Interviewer: The binder covers a mostly helical surface of the CheA signal transduction histidine kinase from Pelosinus, where nonpolar patches lie among charged side chains.

The target sequence is MELVSEKQFNELGTLLDDMKEYLCKFEKNCQQLPIEFHEADRSQALETLTQIMEGLNYYQKLVKSAAVLLTIDLSEVLYKDVSVASLLEQLCQIFASILEAAENEDYSLLTDIIEYDLIPAISISHELLVILQERYEERAI

The starting minibinder, 64 residues long, is SIREEAERLEEEADRLSGKESNLVRMKAAPVGSIEVIDTVEDALYQISYELPRSKERYERRGGR

In silico complex, binder last:
């Protein structure tokens, strides 16, 4: 068991709160992306998508850090039969598909991936983060 | 190393603009996430440093 300083433990709690707020914003903004790619500034839509992907990269690091500090097996933390471990694998595959579609300038495929794969994954990420935050609060008592 | 590759990609993206910068940043995201964290202290520091900056950039550019 790794010794956890009070400072590290408190920092985890702060970051969990911050990430929960970010995930809400990611989901809201991601829902507008299919429209923005078709009707508005495609350059801005790409930037928004990029920022969401960067934020989800930090989500992955955060949940892995939480697993270490809380002594949790991420394969056993579930929301609707999707574990955190499985979600992270799905995000990796979604990111690869997004990159390929963007490189090919296949915006019809890109918006399908966003609508049918990325947005649901963000929703699940949020719910799994809530479960991890509950585990954090149990340890804090 | 994978960490060194992620840093190289981020530096390349800083030199680029437009779609090319976005594509390089998209490549960097999964590279940075596949490594096992070495220490929790280092990981939490990186998140606390990078997350506020990412949020600031997003809101300043009108991440509507």
């Amino acid at each position: 068991m790794e010794l956890v300083s009070e400072k590290q433990f408190n920092e985890l709690g702060t970051l969990l709160d911050d990430m929960k707020e970010y995930l809400c914003k990611f989901e809201k903004n991601c829902q507008q992306l299919p429209i923005e790619f078709h009707e508005a500034d495609r350059s801005q839509a790409l930037e928004t998508l990029t920022q969401i992907m960067e934020g989800l990269n930090y989500y992955q690091k955060l949940v892995k850090s939480a697993a270490v500090l809380l002594t949790i097996d991420l394969s056993e933390v579930l929301y609707k039969d999707v574990s955190v471990a499985s979600l992270l694998e799905q995000l990796c595959q979604i990111f690869a598909s997004i990159l390929e579609a963007a490189e090919n300038e296949d915006y019809s495929l890109l918006t399908d991936i966003i609508e049918y794969d990325l947005i649901p994954a963000i929703s699940i990420s949020h719910e799994l983060l809530v479960i991890l935050q509950e585990r954090y609060e149990e340890r804090a008592i | 190393s994978i960490r060194e590759e992620a840093e190289r990609l981020e530096e390349e993206a800083d030199r680029l603009s437009g779609k090319e910068s976005n594509l390089v940043r998209m490549k960097a995201a999964p590279v940075g996430s596949i490594e096992v964290i070495d220490t929790v202290e280092d990981a939490l520091y990186q998140i606390s440093y990078e997350l506020p900056r990412s949020k600031e950039r997003y809101e300043r550019r009108g991440g509507r």

How is each variant judged?

Designer: Structures and outcomes alike come from computer predictions of the interface, with nothing measured at the bench. Each variant is made from the current lead and compared with it. Edited residues belong to the binder, and the partners they touch belong to the target.

Interviewer: A29V comes with S48T. In helix 2, A29 rests on target N57 and F95; in helix 3, S48 grazes E11 and L15. What happens?

Designer: The variant is predicted to bind far better and becomes the current lead. V29 adds target M53 and E54, T48 stays peripheral, and a shifted pose brings binder A43 onto target S65, V68 and L69. Valine plausibly fills spare room, though neither edit is isolated.

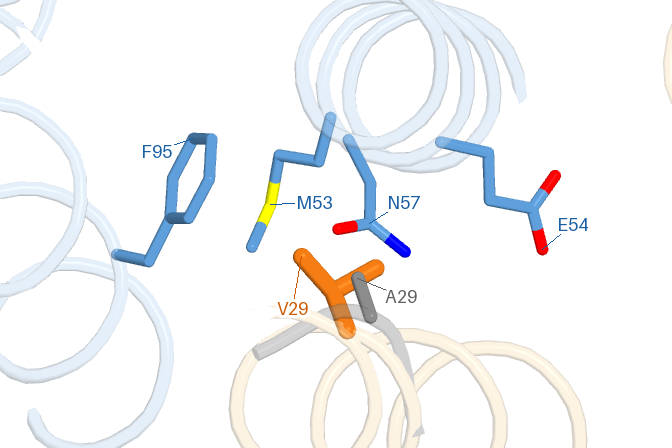
A29V beside target M53, E54, N57 and F95, with the old side chain gray, the new orange and target residues blue. Each close-up shows one of several predicted models, with close polar atoms joined by dashes; some don't hold up in repeat predictions, and the text doesn't count them.

Interviewer: What about L51W with R64Q? L51 sits against target L15, Y58, K61 and L62; the tail residue R64 hydrogen-bonds to target Q44, T48 and Q51.

Designer: The calculation strongly disfavors them. W51 moves toward target D18, M19 and Y22, and Q64 makes a backbone bond to K25. Tryptophan may be too bulky for leucine's site.

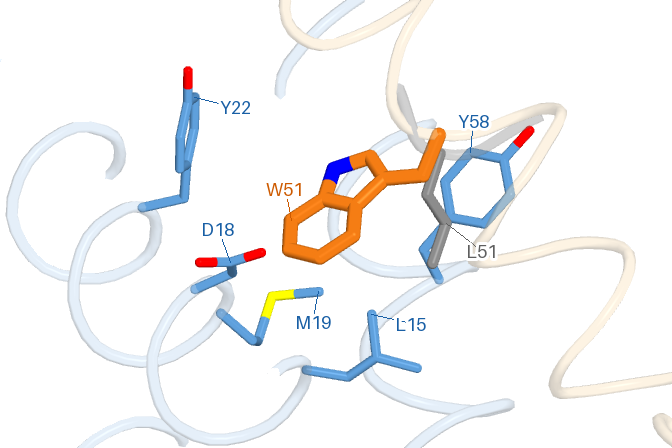
L51W near target L15, D18, M19, Y22 and Y58, with the old binder overlaid on the new pose.

Interviewer: I37E and G63E change loop residues. I37 lies along target K61, K64 and S65, and G63 has a backbone hydrogen bond to K25.

Designer: The predicted effect is strongly negative. E37 finds no lasting partner, and E63 only brushes target Q51. Those lysines may offer more as hydrocarbon surfaces than as charges.

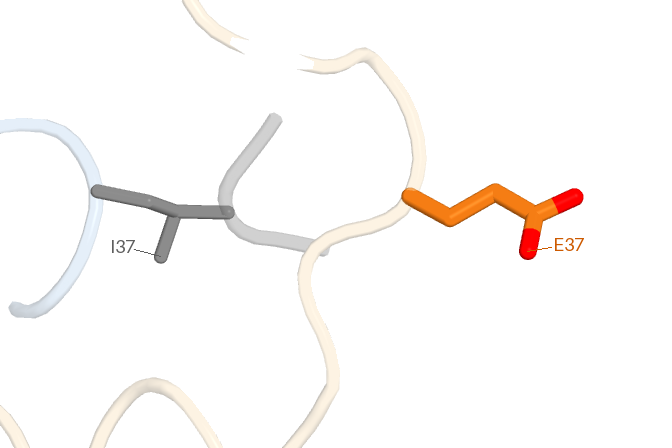
I37E, with the old binder overlaid on the new pose.

Interviewer: And M26W, K27S and K55I? M26 touches target L49, T50 and M53, K27 touches L99, and K55 pairs with D18 beside Y22.

Designer: They are expected to hurt badly. The pose shifts, W26 keeps only target M53, S27 disengages, and I55 cannot form the salt bridge. A rigid ring probably fits less well than flexible methionine.

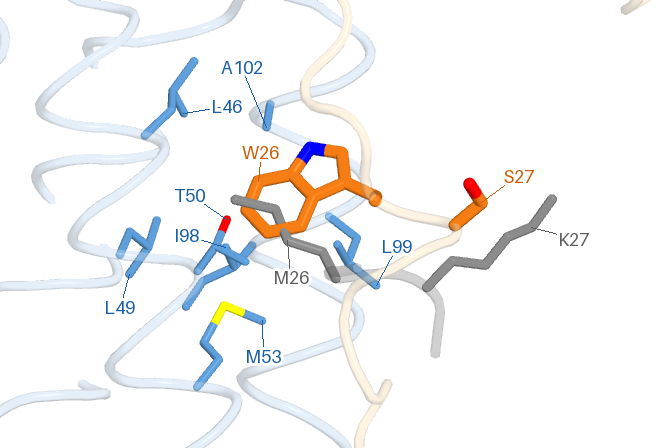
M26W and K27S near target L49, T50, M53 and L99.

Interviewer: I47L and L51G both alter helix 3, where I47 meets target L12 and L15, and L51 shares L15.

Designer: This variant is predicted to bind far worse, with no reliable placement. Glycine removes a nonpolar side chain and tends to loosen helices, which could explain it.

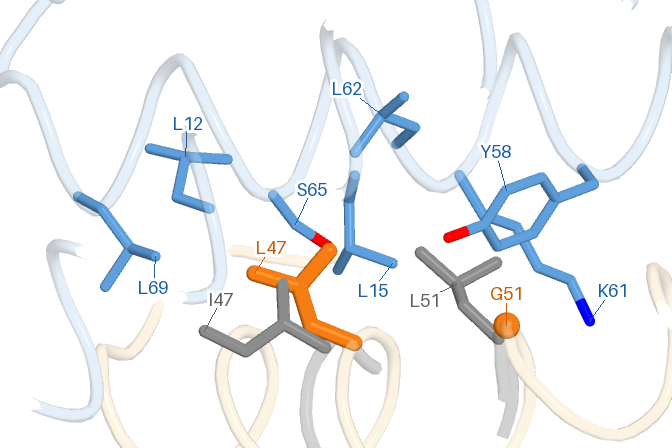
I47L and L51G near target L12, L15, Y58 and L62.

Interviewer: How about L44K with Y58L? Binder L44 contacts target V4, Q8 and L69; binder Y58 contacts target Y22 and F26.

Designer: The pair is disfavored by the calculation. K44 reaches target L3 but leaves L69, while L58 trades F26 for target G55 and Y58. Losing aromatic packing may contribute.

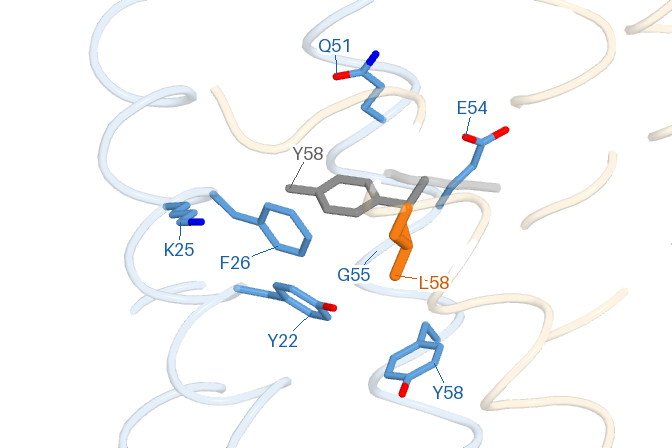
Y58L near target Y22, F26, G55 and Y58.

Interviewer: Take M26F, G32N and V40Y. M26 occupies the patch around target M53, G32 skims N57, Q60 and K61, and V40 skims V4, V68 and L69.

Designer: They are predicted to destabilize the complex severely, and no dependable pose emerges. All three add bulk, so crowding is possible.

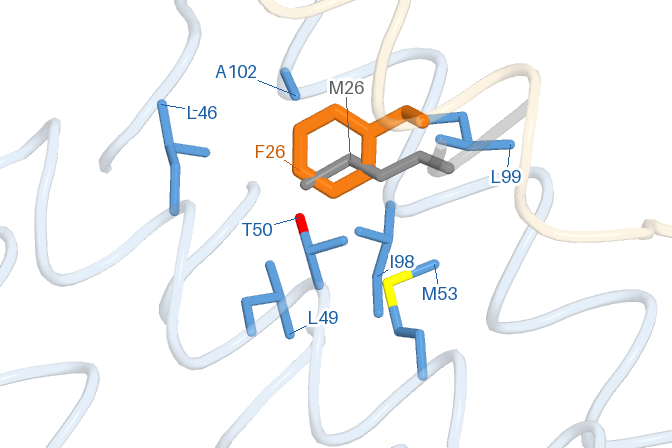
M26F near target L49, T50, M53 and L99.

Interviewer: What of L23E, M26I and A43G? L23 rests on target A102 and E103, M26 on the M53 patch, and A43 on S65, V68 and L69.

Designer: Predicted binding is far worse, and the arrangement is uncertain. Glutamate might be repelled by target E103, though branching at binder position 26 or losing alanine's methyl group could also matter.

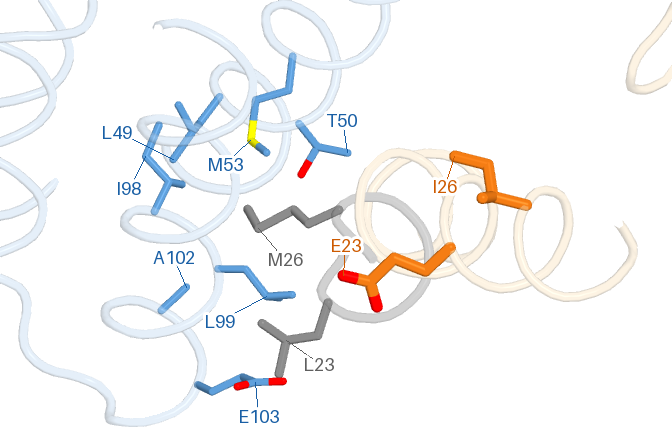
M26I and L23E near target M53, A102 and E103, with the variant overlaid on the earlier pose.

Interviewer: Then V29A, I34N and Y58F? V29 touches target M53, E54, N57 and F95, I34 has no regular partner, and binder Y58 meets target Y22 and F26.

Designer: These are heavily disfavored by the calculation. Without a trustworthy pose, lost valine packing is only a guess at the cause.

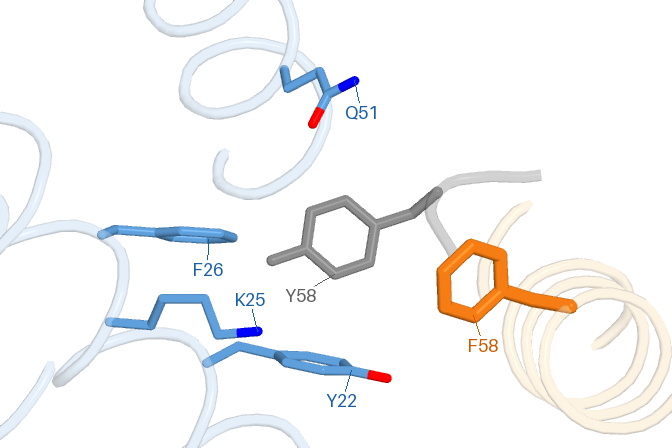
Y58F near target Y22, K25, F26 and Q51, with the variant overlaid on the earlier pose.

Interviewer: Suppose V29A and Y58F come instead with T48S, where the threonine just grazes target Q8 and E11.

Designer: The predicted effect is large and negative. A29 loses target E54 and N57, S48 hydrogen-bonds to E11, and F58 moves toward N29 and I52. Binder A43 also leaves its patch, suggesting that the reverted pair helps seat helix 3.

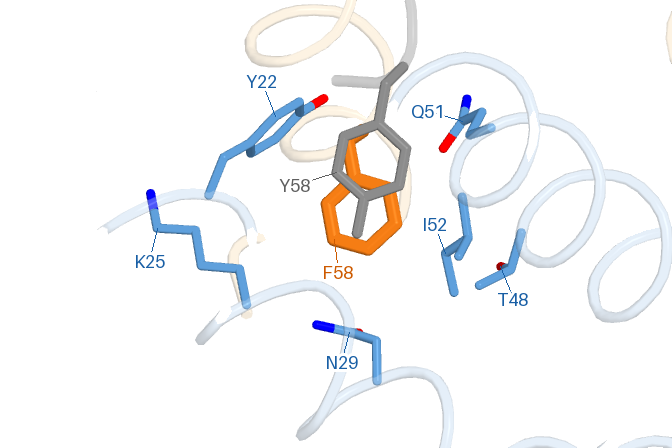
Y58F near target K25, N29, T48, Q51 and I52, with the old binder overlaid on the new pose.

Interviewer: How do L44T, Q46W and G63S fare? L44 touches target V4, Q8 and L69, Q46 touches K61, and G63 bonds to K25.

Designer: They are expected to hurt. T44 retains only target Q8, W46 stays on K61, and S63 bonds to Q51. Tryptophan seemingly adds bulk without gaining partners, but the contacts single out no cause.

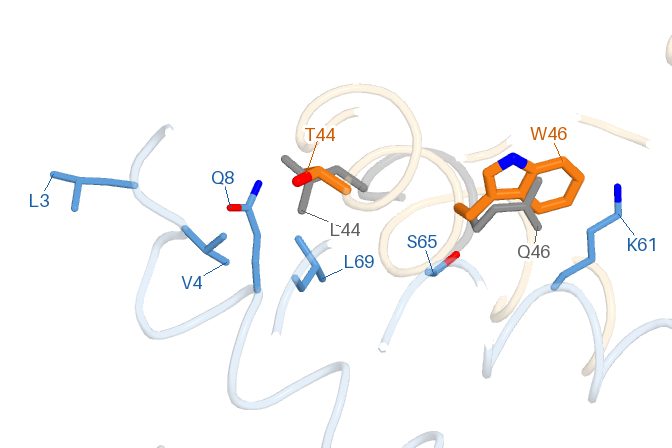
L44T and Q46W near target V4, Q8, K61 and L69.

Interviewer: And R25Q with G62Y? R25, in helix 2, forms salt bridges with target E47 and E54; G62, in the tail, brushes Q51.

Designer: That pair is predicted to bind much worse. Y62 gains a hydrogen bond to target E54, but Q25 scarcely reaches T50. Removing a positive charge from this acidic stretch is the likely cost.

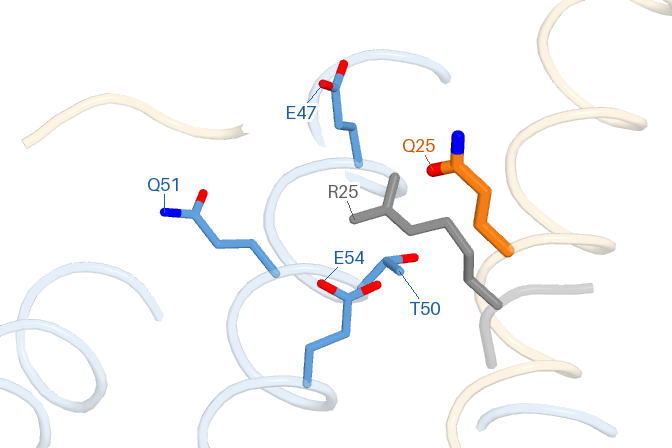
R25Q near target E47, T50, Q51 and E54.

Interviewer: Consider E35L, L51Y and G63N. Loop residue E35 lightly touches target K61 and K64, L51 sits between L15 and L62, and G63 bonds to K25.

Designer: The calculation disfavors them sharply. L35 engages both lysines and N63 bonds to target Q51, but Y51 gives up K61 and L62 for M19. Again, a ring may fit poorly there.

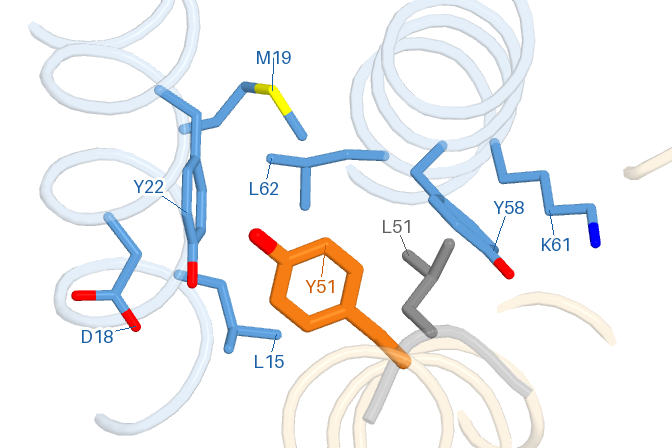
L51Y near target L15, M19, Y58, K61 and L62.

Interviewer: What if L51Y accompanies I47V, at the isoleucine touching target L12 and L15?

Designer: The predicted effect is negative, though less severe. V47 keeps both partners and adds target E11, while Y51 again loses K61 and L62. That repeated loss suggests leucine's shape suits the site.

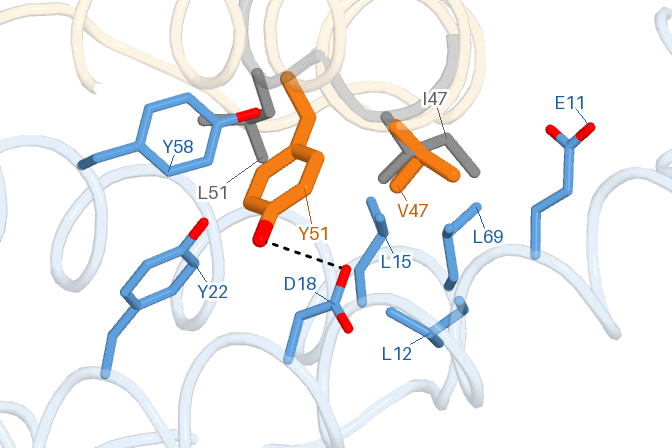
I47V and L51Y near target E11, L12, L15 and Y58.

Interviewer: L23I, G32L and I34Q all fall in helix 2. L23 meets target A102 and E103, G32 skims the N57 area, and I34 lacks a steady partner.

Designer: They are predicted to destabilize the complex greatly. No credible pose results, so contacts cannot explain why.

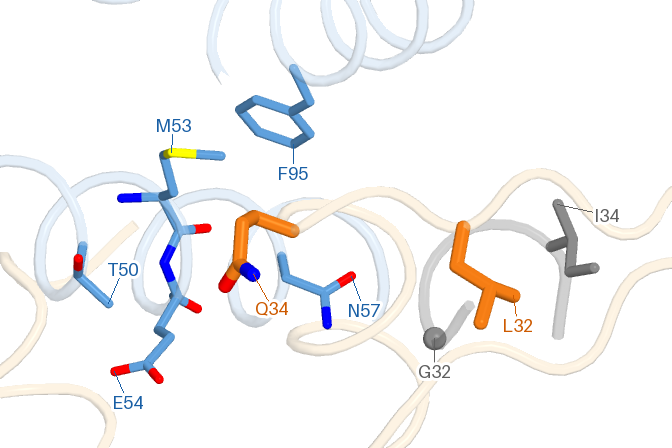
G32L and I34Q near target M53, N57 and F95, with the variant overlaid on the earlier pose.

Interviewer: And L51W with R61Y? L51 fills the site by target L62, while R61, late in helix 3, forms a salt bridge with E54 and a backbone bond to Q51.

Designer: Much worse binding is predicted. W51 touches target L15, M19 and Y58 but misses K61 and L62; Y61 keeps Q51 without the salt bridge. Both losses probably count.

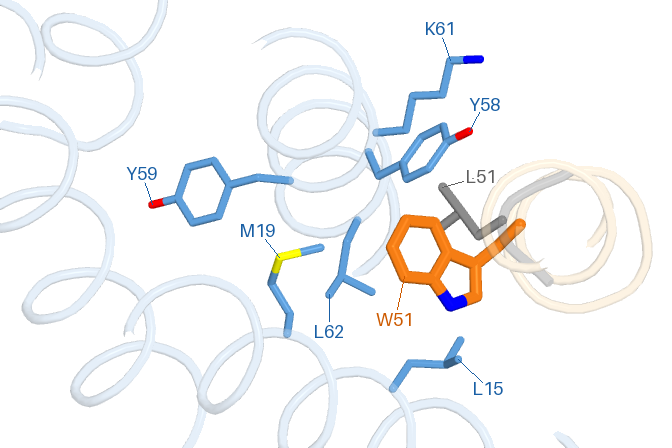
L51W near target L15, M19, Y58, K61 and L62.

Interviewer: What about N22L, G32L and L44E? N22 touches target L46 and hydrogen-bonds to E47 and T50, G32 skims N57, and L44 contacts V4, Q8 and L69.

Designer: This variant is favored by the calculation and becomes the current lead. L22 lies against target L46, E47 and T50, L32 rests on N57, and E44 keeps Q8. Binder P30 and S33 gain target F95 and C92, respectively. Broader packing along helix 2 may outweigh the lost hydrogen bonds, but no single edit can take credit.

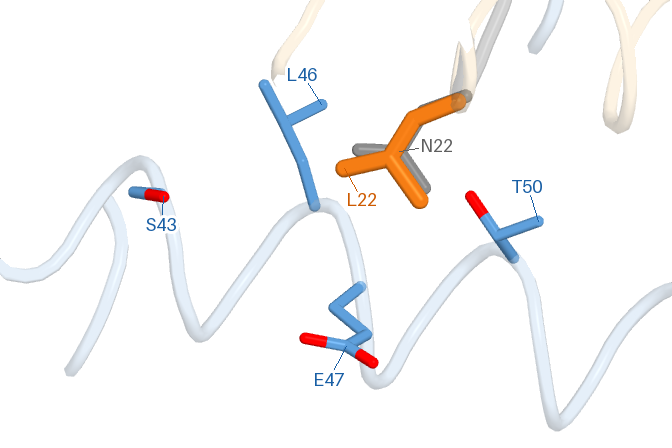
N22L near target S43, L46, E47 and T50.

Interviewer: From there, how do T39F, A43N and E44Y fare? Loop residue T39 grazes target V68, A43 sits against S65, V68 and L69, and E44 touches Q8.

Designer: They are expected to hurt considerably, leaving the placement unresolved. Larger side chains may crowd the close approach that alanine allows.

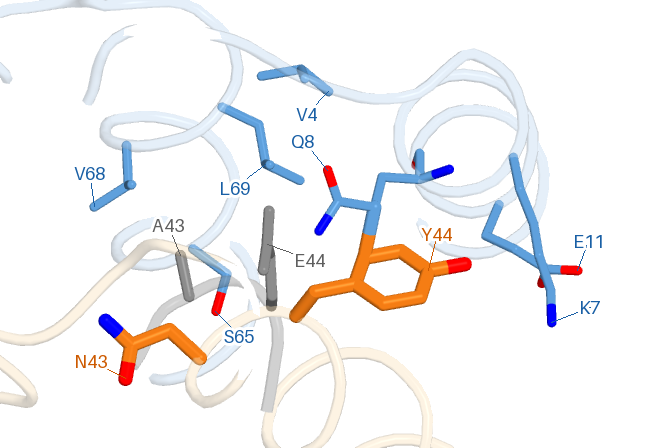
E44Y and A43N near target Q8, S65, V68 and L69.

Interviewer: And L23H, R25E and E35D? L23 touches target A102, R25 lies on T50 and pairs with E54, and E35 has a backbone bond to K64.

Designer: The predicted effect is strongly negative, with no convincing pose. Reversing the charge beside target E54 plausibly turns attraction into repulsion, although the other edits may contribute.

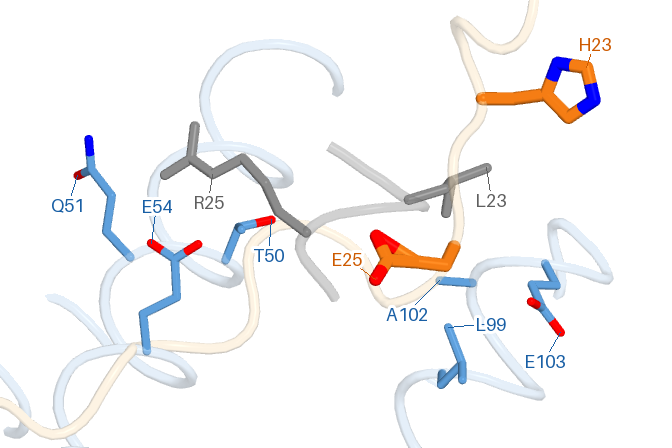
R25E and L23H near target T50, E54, A102 and E103, with the variant overlaid on the earlier pose.

Interviewer: Which design comes out best overall?

Designer: The one carrying N22L, A29V, G32L, L44E and S48T. It has a confidently modelled interface and is predicted to bind far better than the start.

Its sequence is SIREEAERLEEEADRLSGKESLLVRMKAVPVLSIEVIDTVEDAEYQITYELPRSKERYERRGGR

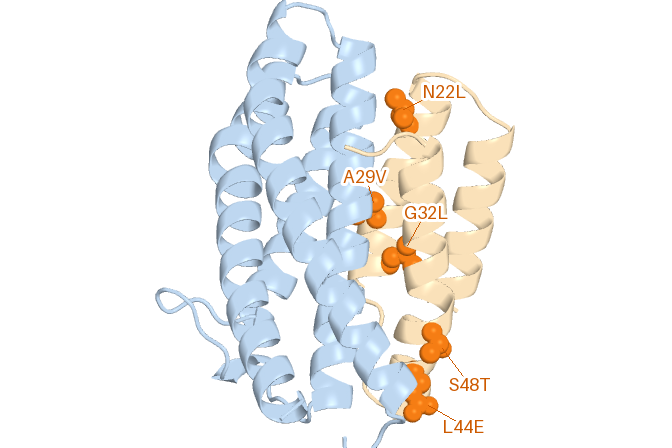
The whole final complex, with the target pale blue, the binder pale orange and side chains that differ from the start as orange spheres.

Interviewer: So what does this target want from a binder?

Designer: The edits come in groups, so preferences at single positions are inferences. On binder helix 2, the predictions favor medium-sized nonpolar side chains: L22 and L23, flexible M26 against target M53, and V29 against F95. On helix 3, they favor small A43, aliphatic I47 and L51 around target L15, and tyrosine at 58 against target Y22 and F26. Between the helices, nonpolar I37 suits the target's lysine stems.

Around that core, they favor complementary charges, with binder R25 and R61 facing target E54, K55 facing D18, and K19 facing E105. They disfavor variants that put aromatic rings at binder positions 26 or 51, place glycine at 43 or 51, shrink V29, or remove the positive charge at 25.